User: I'd like to understand the surface this 79-residue minibinder covers on its target, a ribonuclease R winged-helix domain-containing protein from Pseudomonadota. The sequence may be one domain of something longer. Here are both chains.
Target: MGLAEHKREDRRLLILKALASENDYAISDMVIRSMLREYGHSESADTIRTDIAWLDEQGLVTSERVGVATVAIITDRGLDVANGHSIVPGVRRPRPGECNG
Starting binder: SRIIDARKAEMKKIIKRMIKELKKKGAKEKIKALQDFKDNGFDLDLIHNAFELLDDEPFEIRKDLIQAWKLAFKVYKSQ

Folding the sequences together gives this model.
Amino acid sequence: MGLAEHKREDRRLLILKALASENDYAISDMVIRSMLREYGHSESADTIRTDIAWLDEQGLVTSERVGVATVAIITDRGLDVANGHSIVPGVRRPRPGECNG
Amino acid sequence: SRIIDARKAEMKKIIKRMIKELKKKGAKEKIKALQDFKDNGFDLDLIHNAFELLDDEPFEIRKDLIQAWKLAFKVYKSQ
Repeated sequence: MGLAEHKREDRRLLILKALASENDYAISDMVIRSMLREYGHSESADTIRTDIAWLDEQGLVTSERVGVATVAIITDRGLDVANGHSIVPGVRRPRPGECNG
Repeated sequence: SRIIDARKAEMKKIIKRMIKELKKKGAKEKIKALQDFKDNGFDLDLIHNAFELLDDEPFEIRKDLIQAWKLAFKVYKSQ
């Protein structure tokens, strides 16, 4: 697996973890982009929207349009992946102890 | 309701703090975007516009914007 693929898989897990940590389980693409910069992912808006679309296709999030923004909402399957209870190819597996699950 | 009013009061406090910091560097367009958000009912479109304008700001400022978004979204969901 190349470095770019590993970064993409890590970024996707971080999106799910950010959503899982919210009381409402929902964050907009612009907020996700701003949060991820603190975890080593300085990505374009298009890259973040592409990740959300991919996660949606996998059934790990759903999305809602709010004005010009896309709000991502984590699903039960997405929560399982974020917590390390399920594995989806294309999303990094949490390391032992990371989710304590 | 009292919960909605409390969230709006907290957002107002956060936005005023951000404006104070941005005034130190004369960031007039960023300040106007934050004023618009505050003065027009904490609208989600306006704060999303602020995220675009403040994209180059350090985390110290952006973390306040993120917190304001969370409060704005709770208000949006409650209406």
What does the binder sit on?

Advisor: It sits on a target helix and the strands beside it. The helix offers greasy M30, V31 and M35, next to polar or charged R33, S34, R37 and E38. The strands add A26, I27, S28, V66, A69 and V71, and a nearby loop carries the acids E22 and D24. The binder covers all this with its third and fourth helices and the loop joining them. Every pose and binding effect here comes from calculation; nothing has been measured.

User: Start with R62F/Y76F. On the binder's fourth helix, R62 hydrogen-bonds to S34, both to its backbone and to the residue itself, and pairs with the acid E38, though it also lies near the like-charged R37. Y76, further along, packs against V66. If R62F/Y76F were adopted, would it be worth keeping for binding purposes?

Advisor: No, predicted binding declines sharply with it, so the starting design remains the working design. F62 only packs against S34 and R37, while F76 keeps its place on V66. The likely reason is that phenylalanine has no charge to offer E38, though the two changes aren't tested apart.

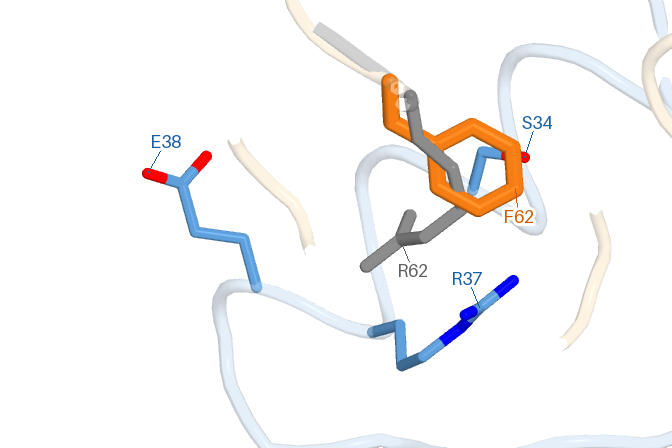
R62F in the binder, with the old side chain in gray, the new one in orange and target residues S34, R37 and E38 in blue. In every panel, a dashed line is a polar contact in that particular model; a bond that most other predictions lack is treated as absent in the text.

User: Next is D55N, in the loop between helices 3 and 4. D55 forms salt bridges with the target's R33 and R37, and its backbone hydrogen-bonds to R37. Real talk, is D55N bad news for binding?

Advisor: No, good news: predicted binding rises, and N55 joins the working design. The backbone bond to R37 survives, but both of D55's salt bridges go. The binder's E52 now pairs with R33, while L44 loses its contact with V66. On balance, these contacts don't explain the gain.

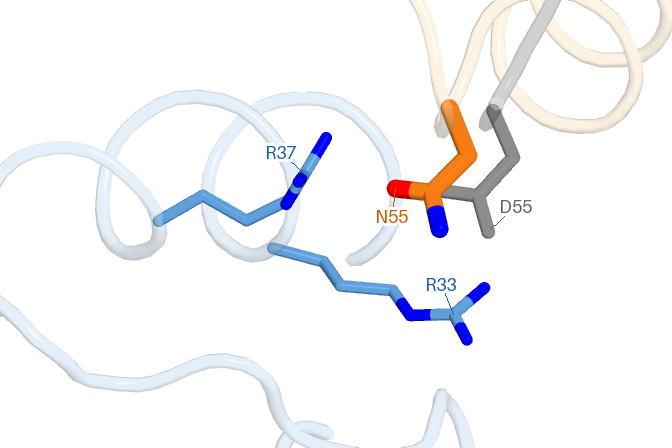
D55N in the binder's loop, near target residues R33 and R37.

User: Now A27K/F73W. A27 is in a binder loop with no steady contact to the target. F73, on helix 4, packs on A26 and V71. Tell me if A27K/F73W compromises binding.

Advisor: It doesn't; the model expects stronger binding, and both changes are carried forward. W73 holds on to A26 and V71 and also reaches D24, while L44 regains V66. K27 still has no steady contact. Tryptophan's larger ring may help by covering more surface, but the changes arrive together, so neither can claim the gain.

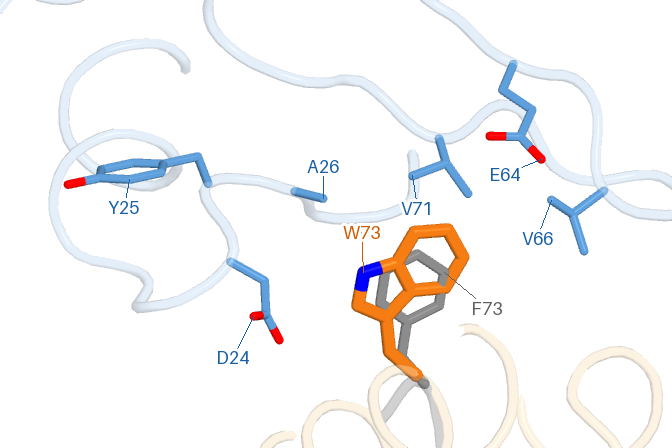
F73W on the binder's fourth helix, near target residues D24, A26, V66 and V71.

User: Then E52L/K70R/K74R. In the working design, E52 on helix 3 pairs with R33. On helix 4, K70 packs on and pairs with E22, and K74 pairs with D24. Does E52L/K70R/K74R leave binding unchanged?

Advisor: No, binding is predicted to go up, and all three changes enter the working design. R70 and R74 keep the same acidic partners. L52 gives up the salt bridge with R33 and packs on M30 instead. A greasy side chain suits methionine, which may contribute, but the mutant doesn't show which change matters.

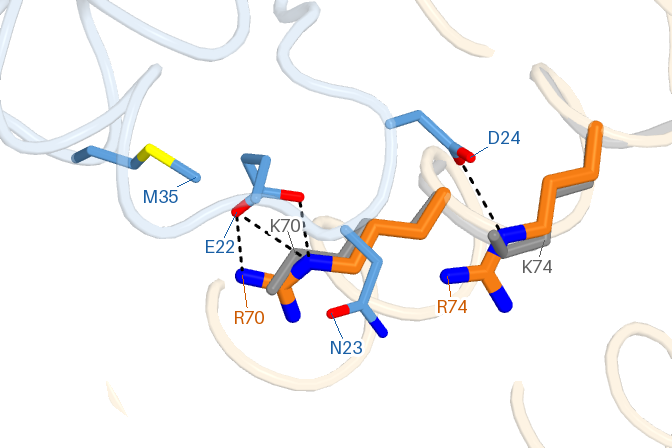
K70R and K74R on the binder's fourth helix, near target residues E22 and D24.

User: I need a binder at least as good as the working design. W69Y/W73I changes two tryptophans on helix 4: W69 packs across A26, I27, S28 and V31, and W73 covers D24, A26 and V71. Does this mutant clear that bar?

Advisor: No, it falls far short by prediction, and the working design stands. Y69 touches only M30 and V31, and I73 touches only V66. H48 also loses S28 and A69. A few new contacts appear, including Y76 on G67, but they don't make up the difference. The probable cause is the lost aromatic surface over the strand, though the pair doesn't say which tryptophan matters more.

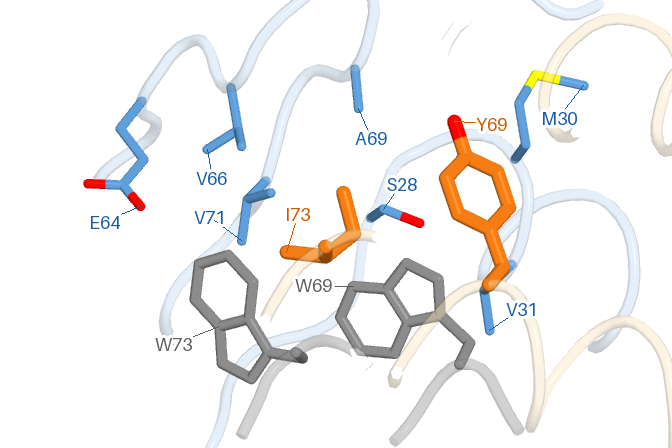
W69Y and W73I on the binder's fourth helix, near target residues S28, M30, V31, V66 and V71.

User: What about H48Y, on helix 3? H48 hydrogen-bonds to S28 and packs on S28, M30 and A69. If H48Y were adopted, would it be worth keeping for binding purposes?

Advisor: Not especially; predicted binding barely changes, so H48 stays. Y48 leaves S28 but keeps M30 and A69, adding V68 and a hydrogen bond to R49. Nearby, D45 picks up V68 while L44 lets go of V66. Tyrosine is also aromatic and able to hydrogen-bond, so one set of contacts seems to stand in for the other.

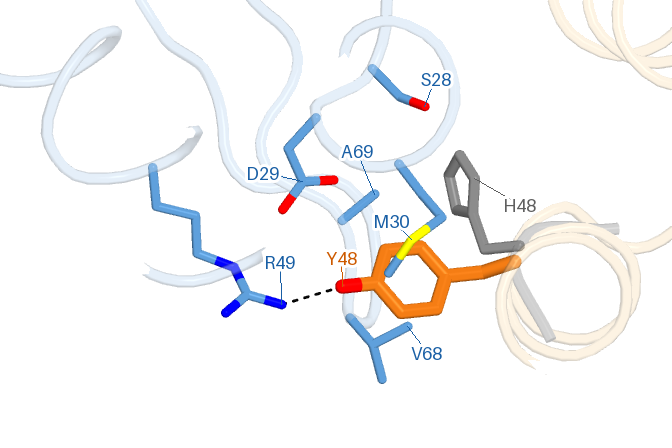
H48Y on the binder's third helix, near target residues S28, M30, R49, V68 and A69.

User: Suppose the same H48Y comes with K77T. H48 has the contacts we just covered, and K77, near the end of helix 4, has no steady contact with the target. Real talk, is H48Y/K77T bad news for binding?

Advisor: No, it's neutral news in the predictions, and the working design doesn't move. Y48 again packs on M30, V68 and A69, and now hydrogen-bonds to both D29 and R49. T77 touches nothing steadily, just like the lysine. With no contact to lose at 77, a flat result is unsurprising.

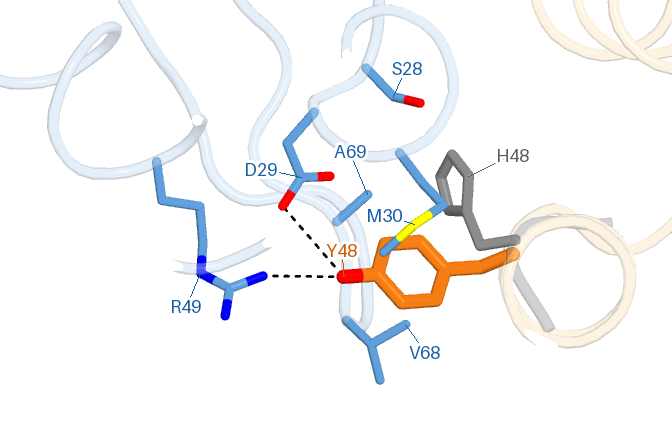
H48Y in the mutant that also carries K77T, near target residues D29, M30, R49, V68 and A69.

User: Let's go back to the loop with E57R. E57 only grazes R37. Tell me if E57R compromises binding.

Advisor: No, binding is predicted to stay intact, at about the level of the working design, which keeps E57. R57's backbone gains a hydrogen bond to R37. Elsewhere, H48 trades S28 for V68, D45 picks up V68, and L44 loses V66. The old side chain contributes little contact here, which probably explains why reversing its charge costs so little.

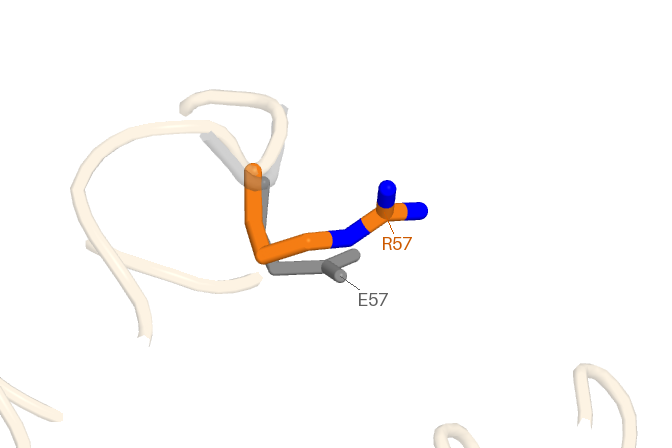
E57R in the binder's loop, with no target residue close enough to be drawn.

User: Next is W73Y by itself. W73 packs on D24, A26 and V71. Does W73Y leave binding unchanged?

Advisor: Yes, essentially unchanged by prediction, and W73 stays in the working design. Y73 keeps A26 and V71 and gives up only D24. Tyrosine is still a sizeable aromatic, which is probably enough for this patch.

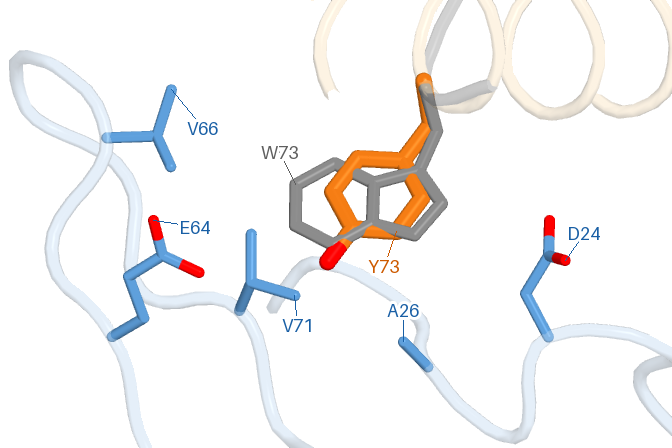
W73Y on the binder's fourth helix, near target residues D24, A26 and V71.

User: I need a binder at least as good as the working design. E57P/W73F puts proline where E57 grazes R37, and phenylalanine where W73 covers D24, A26 and V71. Does this mutant clear that bar?

Advisor: Yes, it matches it in the predictions, but without an advantage it isn't carried forward. F73 keeps only A26, and P57 has no steady contact. Around them, N55 loses its backbone bond to R37, while D56 forms a salt bridge with that same arginine. R62 also loses its bond to S34's backbone. The new charge pair may offset some of the losses, but that is only an inference.

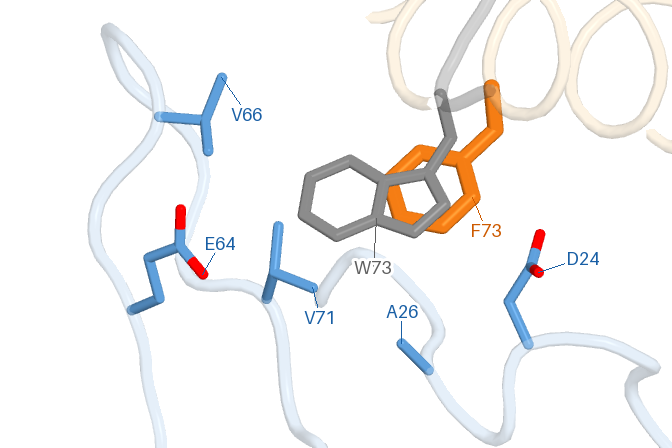
W73F on the binder's fourth helix, near target residues D24, A26, V66 and V71.

User: Now L44Q/R74K. L44, on helix 3, packs on V66, and R74, on helix 4, pairs with D24. If L44Q/R74K were adopted, would it be worth keeping for binding purposes?

Advisor: Not especially; predicted binding is about the same, and the working design keeps L44 and R74. Q44 still packs on V66. K74 still pairs with D24 and packs on it too. H48 moves from S28 to V68. Lysine and arginine are both positively charged, so either can plausibly answer D24.

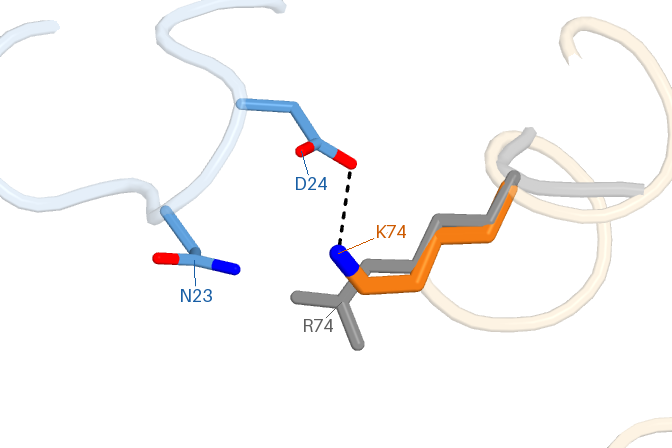
R74K on the binder's fourth helix, near target residues N23 and D24.

User: D56A/E57Y/R62W comes next. D56 and E57 both do little more than brush R37. R62 hydrogen-bonds to S34 and its backbone and pairs with E38, with R37 close by. Real talk, is D56A/E57Y/R62W bad news for binding?

Advisor: Yes, predicted binding suffers badly, and none of the three is kept. The model doesn't settle on a way for this mutant to sit on the target, so there are no new contacts to read. Losing arginine's charge beside E38 is a plausible factor, but the three changes can't be separated.

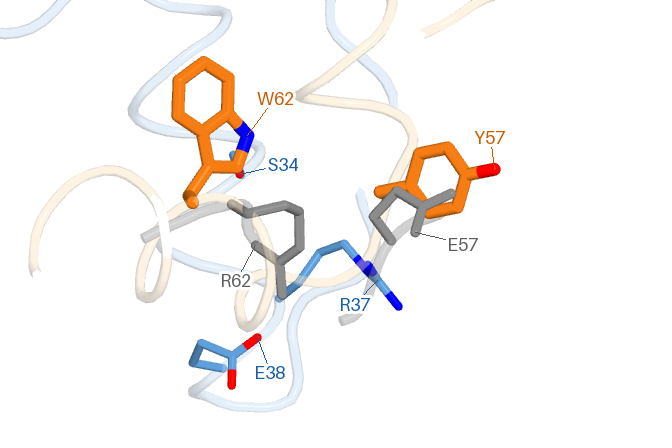
R62W and E57Y laid onto the earlier design's pose, near target residues S34, R37 and E38.

User: N55H/D56Q stays in the loop. N55's backbone hydrogen-bonds to R37, and D56 just grazes the same arginine. Tell me if N55H/D56Q compromises binding.

Advisor: No, binding is intact by prediction, level with the working design, which keeps N55 and D56. H55 retains the backbone bond and also packs on R33 and R37. Q56 still only grazes R37. R62 now packs on R37 as well, while R70 loses its packing on E22. The backbone bond doesn't depend on the side chain's charge, which may be why the swap is tolerated.

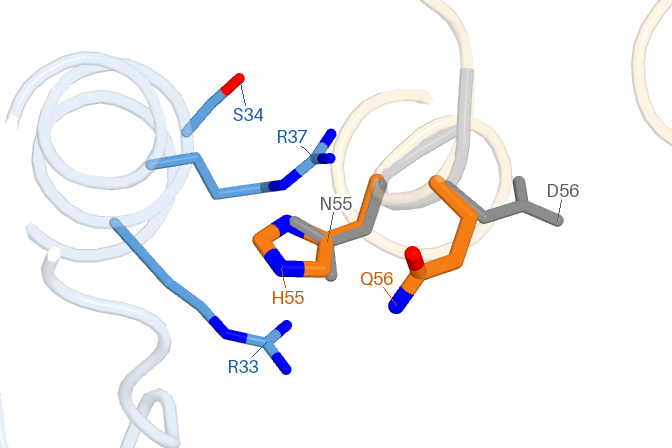
N55H and D56Q in the binder's loop, near target residues R33, S34 and R37.

User: How about E57D/R62E/K77D? E57 grazes R37, K77 has no steady contact, and R62 has its bonds to S34 and its salt bridge with E38. Does E57D/R62E/K77D leave binding unchanged?

Advisor: No, binding goes down, and by a wide margin in the predictions. The working design is untouched. Again the computed pose is too uncertain to give contacts. Glutamate at 62 would bring a negative charge towards E38, a likely problem, but the other two changes may share the blame.

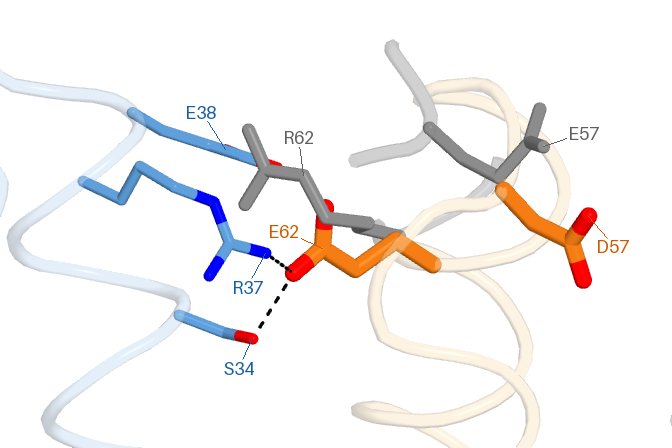
R62E and E57D in the binder, near target residues S34, R37 and E38.

User: I need a binder at least as good as the working design. H48F/F51H/L52V alters three helix 3 residues. H48 contacts S28, M30 and A69, F51 packs on V31 and S34, and L52 packs on M30. Does this mutant clear that bar?

Advisor: Yes, it's predicted to match it, though not to beat it, so the working design stays. F48 packs on M30, V68 and A69, without the bond to S28. H51 keeps V31 but drops S34, and V52 holds M30. Valine is greasy like leucine, which fits its keeping the methionine contact. L44 loses V66, but W73 picks it up.

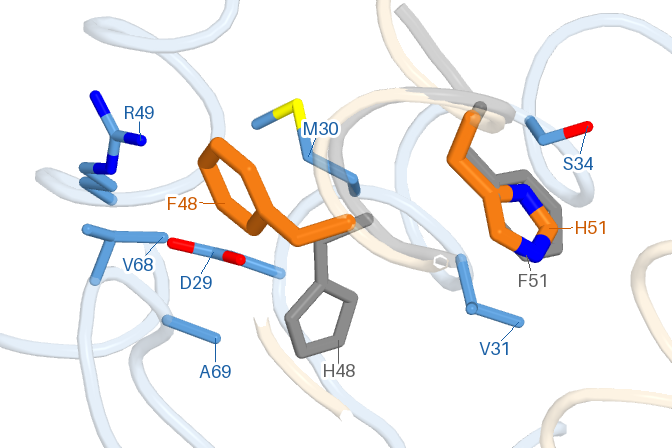
H48F and F51H on the binder's third helix, near target residues M30, V31, S34, V68 and A69.

User: Try L52F/D56K/R62E. L52 packs on M30, D56 grazes R37, and R62 bonds with S34 and pairs with E38. If L52F/D56K/R62E were adopted, would it be worth keeping for binding purposes?

Advisor: No, predicted binding declines steeply with it, and nothing is carried forward. E62 still hydrogen-bonds to S34 and now pairs with R37, but its negative charge lies close to E38. F52 has no steady contact, although F51 picks up M30. N55 also loses its backbone bond to R37. Repulsion between the two glutamates probably hurts, though the triple change leaves its share unknown.

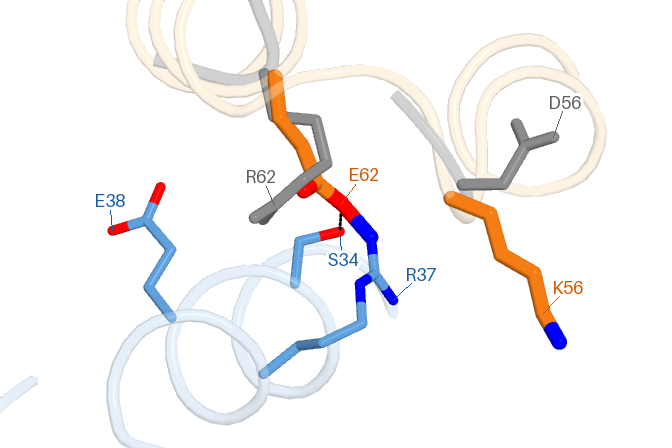
R62E and D56K in the binder, near target residues S34, R37 and E38.

User: And D56Y/I66A/R74Q? D56 grazes R37, I66 on helix 4 packs on V31 and M35, and R74 pairs with D24. Real talk, is D56Y/I66A/R74Q bad news for binding?

Advisor: Yes, binding is expected to suffer, plainly though not drastically, and the working design holds. A66 hardly reaches V31 and loses M35. Q74 replaces the salt bridge with a hydrogen bond to D24, while Y56 gains packing on R37. Alanine is too small to fill isoleucine's space, which is probably part of the cost, but the changes come as a set.

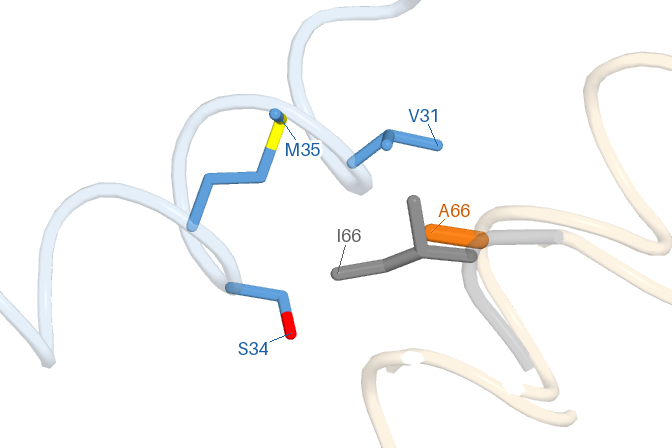
I66A on the binder's fourth helix, near target residues V31, S34 and M35.

User: Then there's F51Y/K77A. F51 packs on V31 and S34, and K77 has no steady contact. Tell me if F51Y/K77A compromises binding.

Advisor: Yes, binding is heavily compromised in the predictions, so F51 and K77 stay. Yet Y51 keeps V31 and S34 and even adds M30, and A77 touches nothing steadily, as before. The contacts don't explain the drop.

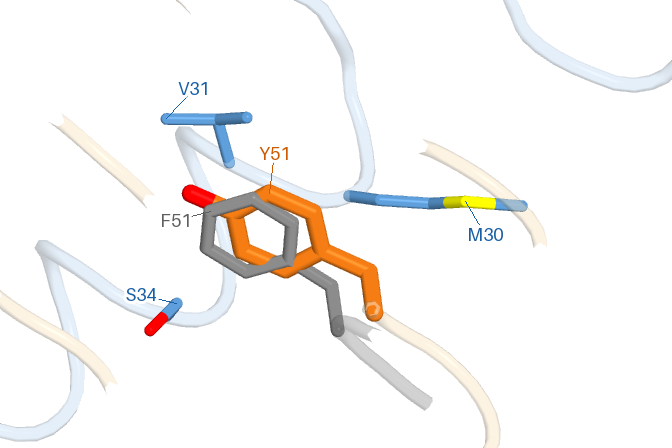
F51Y on the binder's third helix, near target residues M30, V31 and S34.

User: So which design comes out on top?

Advisor: The working design carrying A27K, E52L, D55N, K70R, F73W and K74R. It is predicted to bind far better than the starting design.
Best design: SRIIDARKAEMKKIIKRMIKELKKKGKKEKIKALQDFKDNGFDLDLIHNAFLLLNDEPFEIRKDLIQAWRLAWRVYKSQ

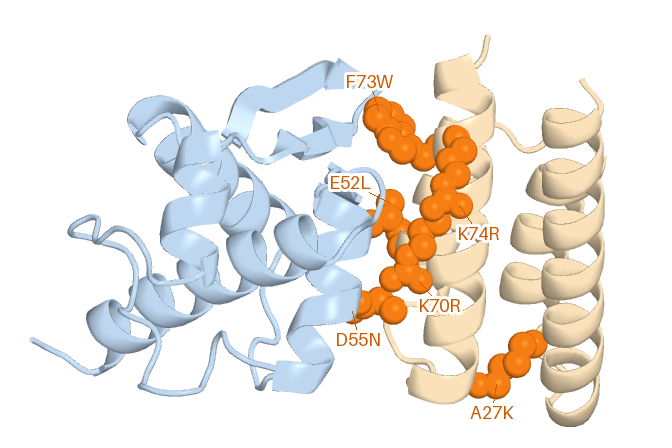
The whole complex, with the target in pale blue, the binder in pale orange and the side chains that differ from the start shown as orange spheres.

User: What does this target want from a binder, then?

Advisor: The predictions favor a positive charge at 62, where arginine serves S34 and E38. Phenylalanine, tryptophan and glutamate there all appear in mutants that fall far behind, though always with other changes. An acid facing E38 looks especially unwise.

Along helix 4, they favor broad aromatics over the strand. Tryptophan is the safe choice at 69, while 73 accepts tryptophan or tyrosine, and phenylalanine in a paired mutant. Isoleucine at 73 appears only in the failed double change with W69Y. Position 66 seems to want a bulky greasy residue against V31 and M35, since alanine comes with a loss, albeit in a triple change. Positive residues at 70 and 74 suit the acids E22 and D24, and lysine or arginine can serve at 74.

On helix 3, leucine or valine at 52 suits M30. Phenylalanine there loses that contact in a failing triple mutant. Position 48 is forgiving, taking histidine, tyrosine or phenylalanine. Position 51 is best left as phenylalanine: tyrosine appears in a sharp loss that the contacts don't explain, even though histidine is tolerated alongside other changes.

In the loop, asparagine at 55 is favored over aspartate, the clearest single-change gain, even though its reason stays open. Position 57 tolerates arginine, and proline in a paired mutant. So the advice is to protect 62 and the greasy and aromatic core, match the target's acids with positive charge, and explore 48 and 57 more freely.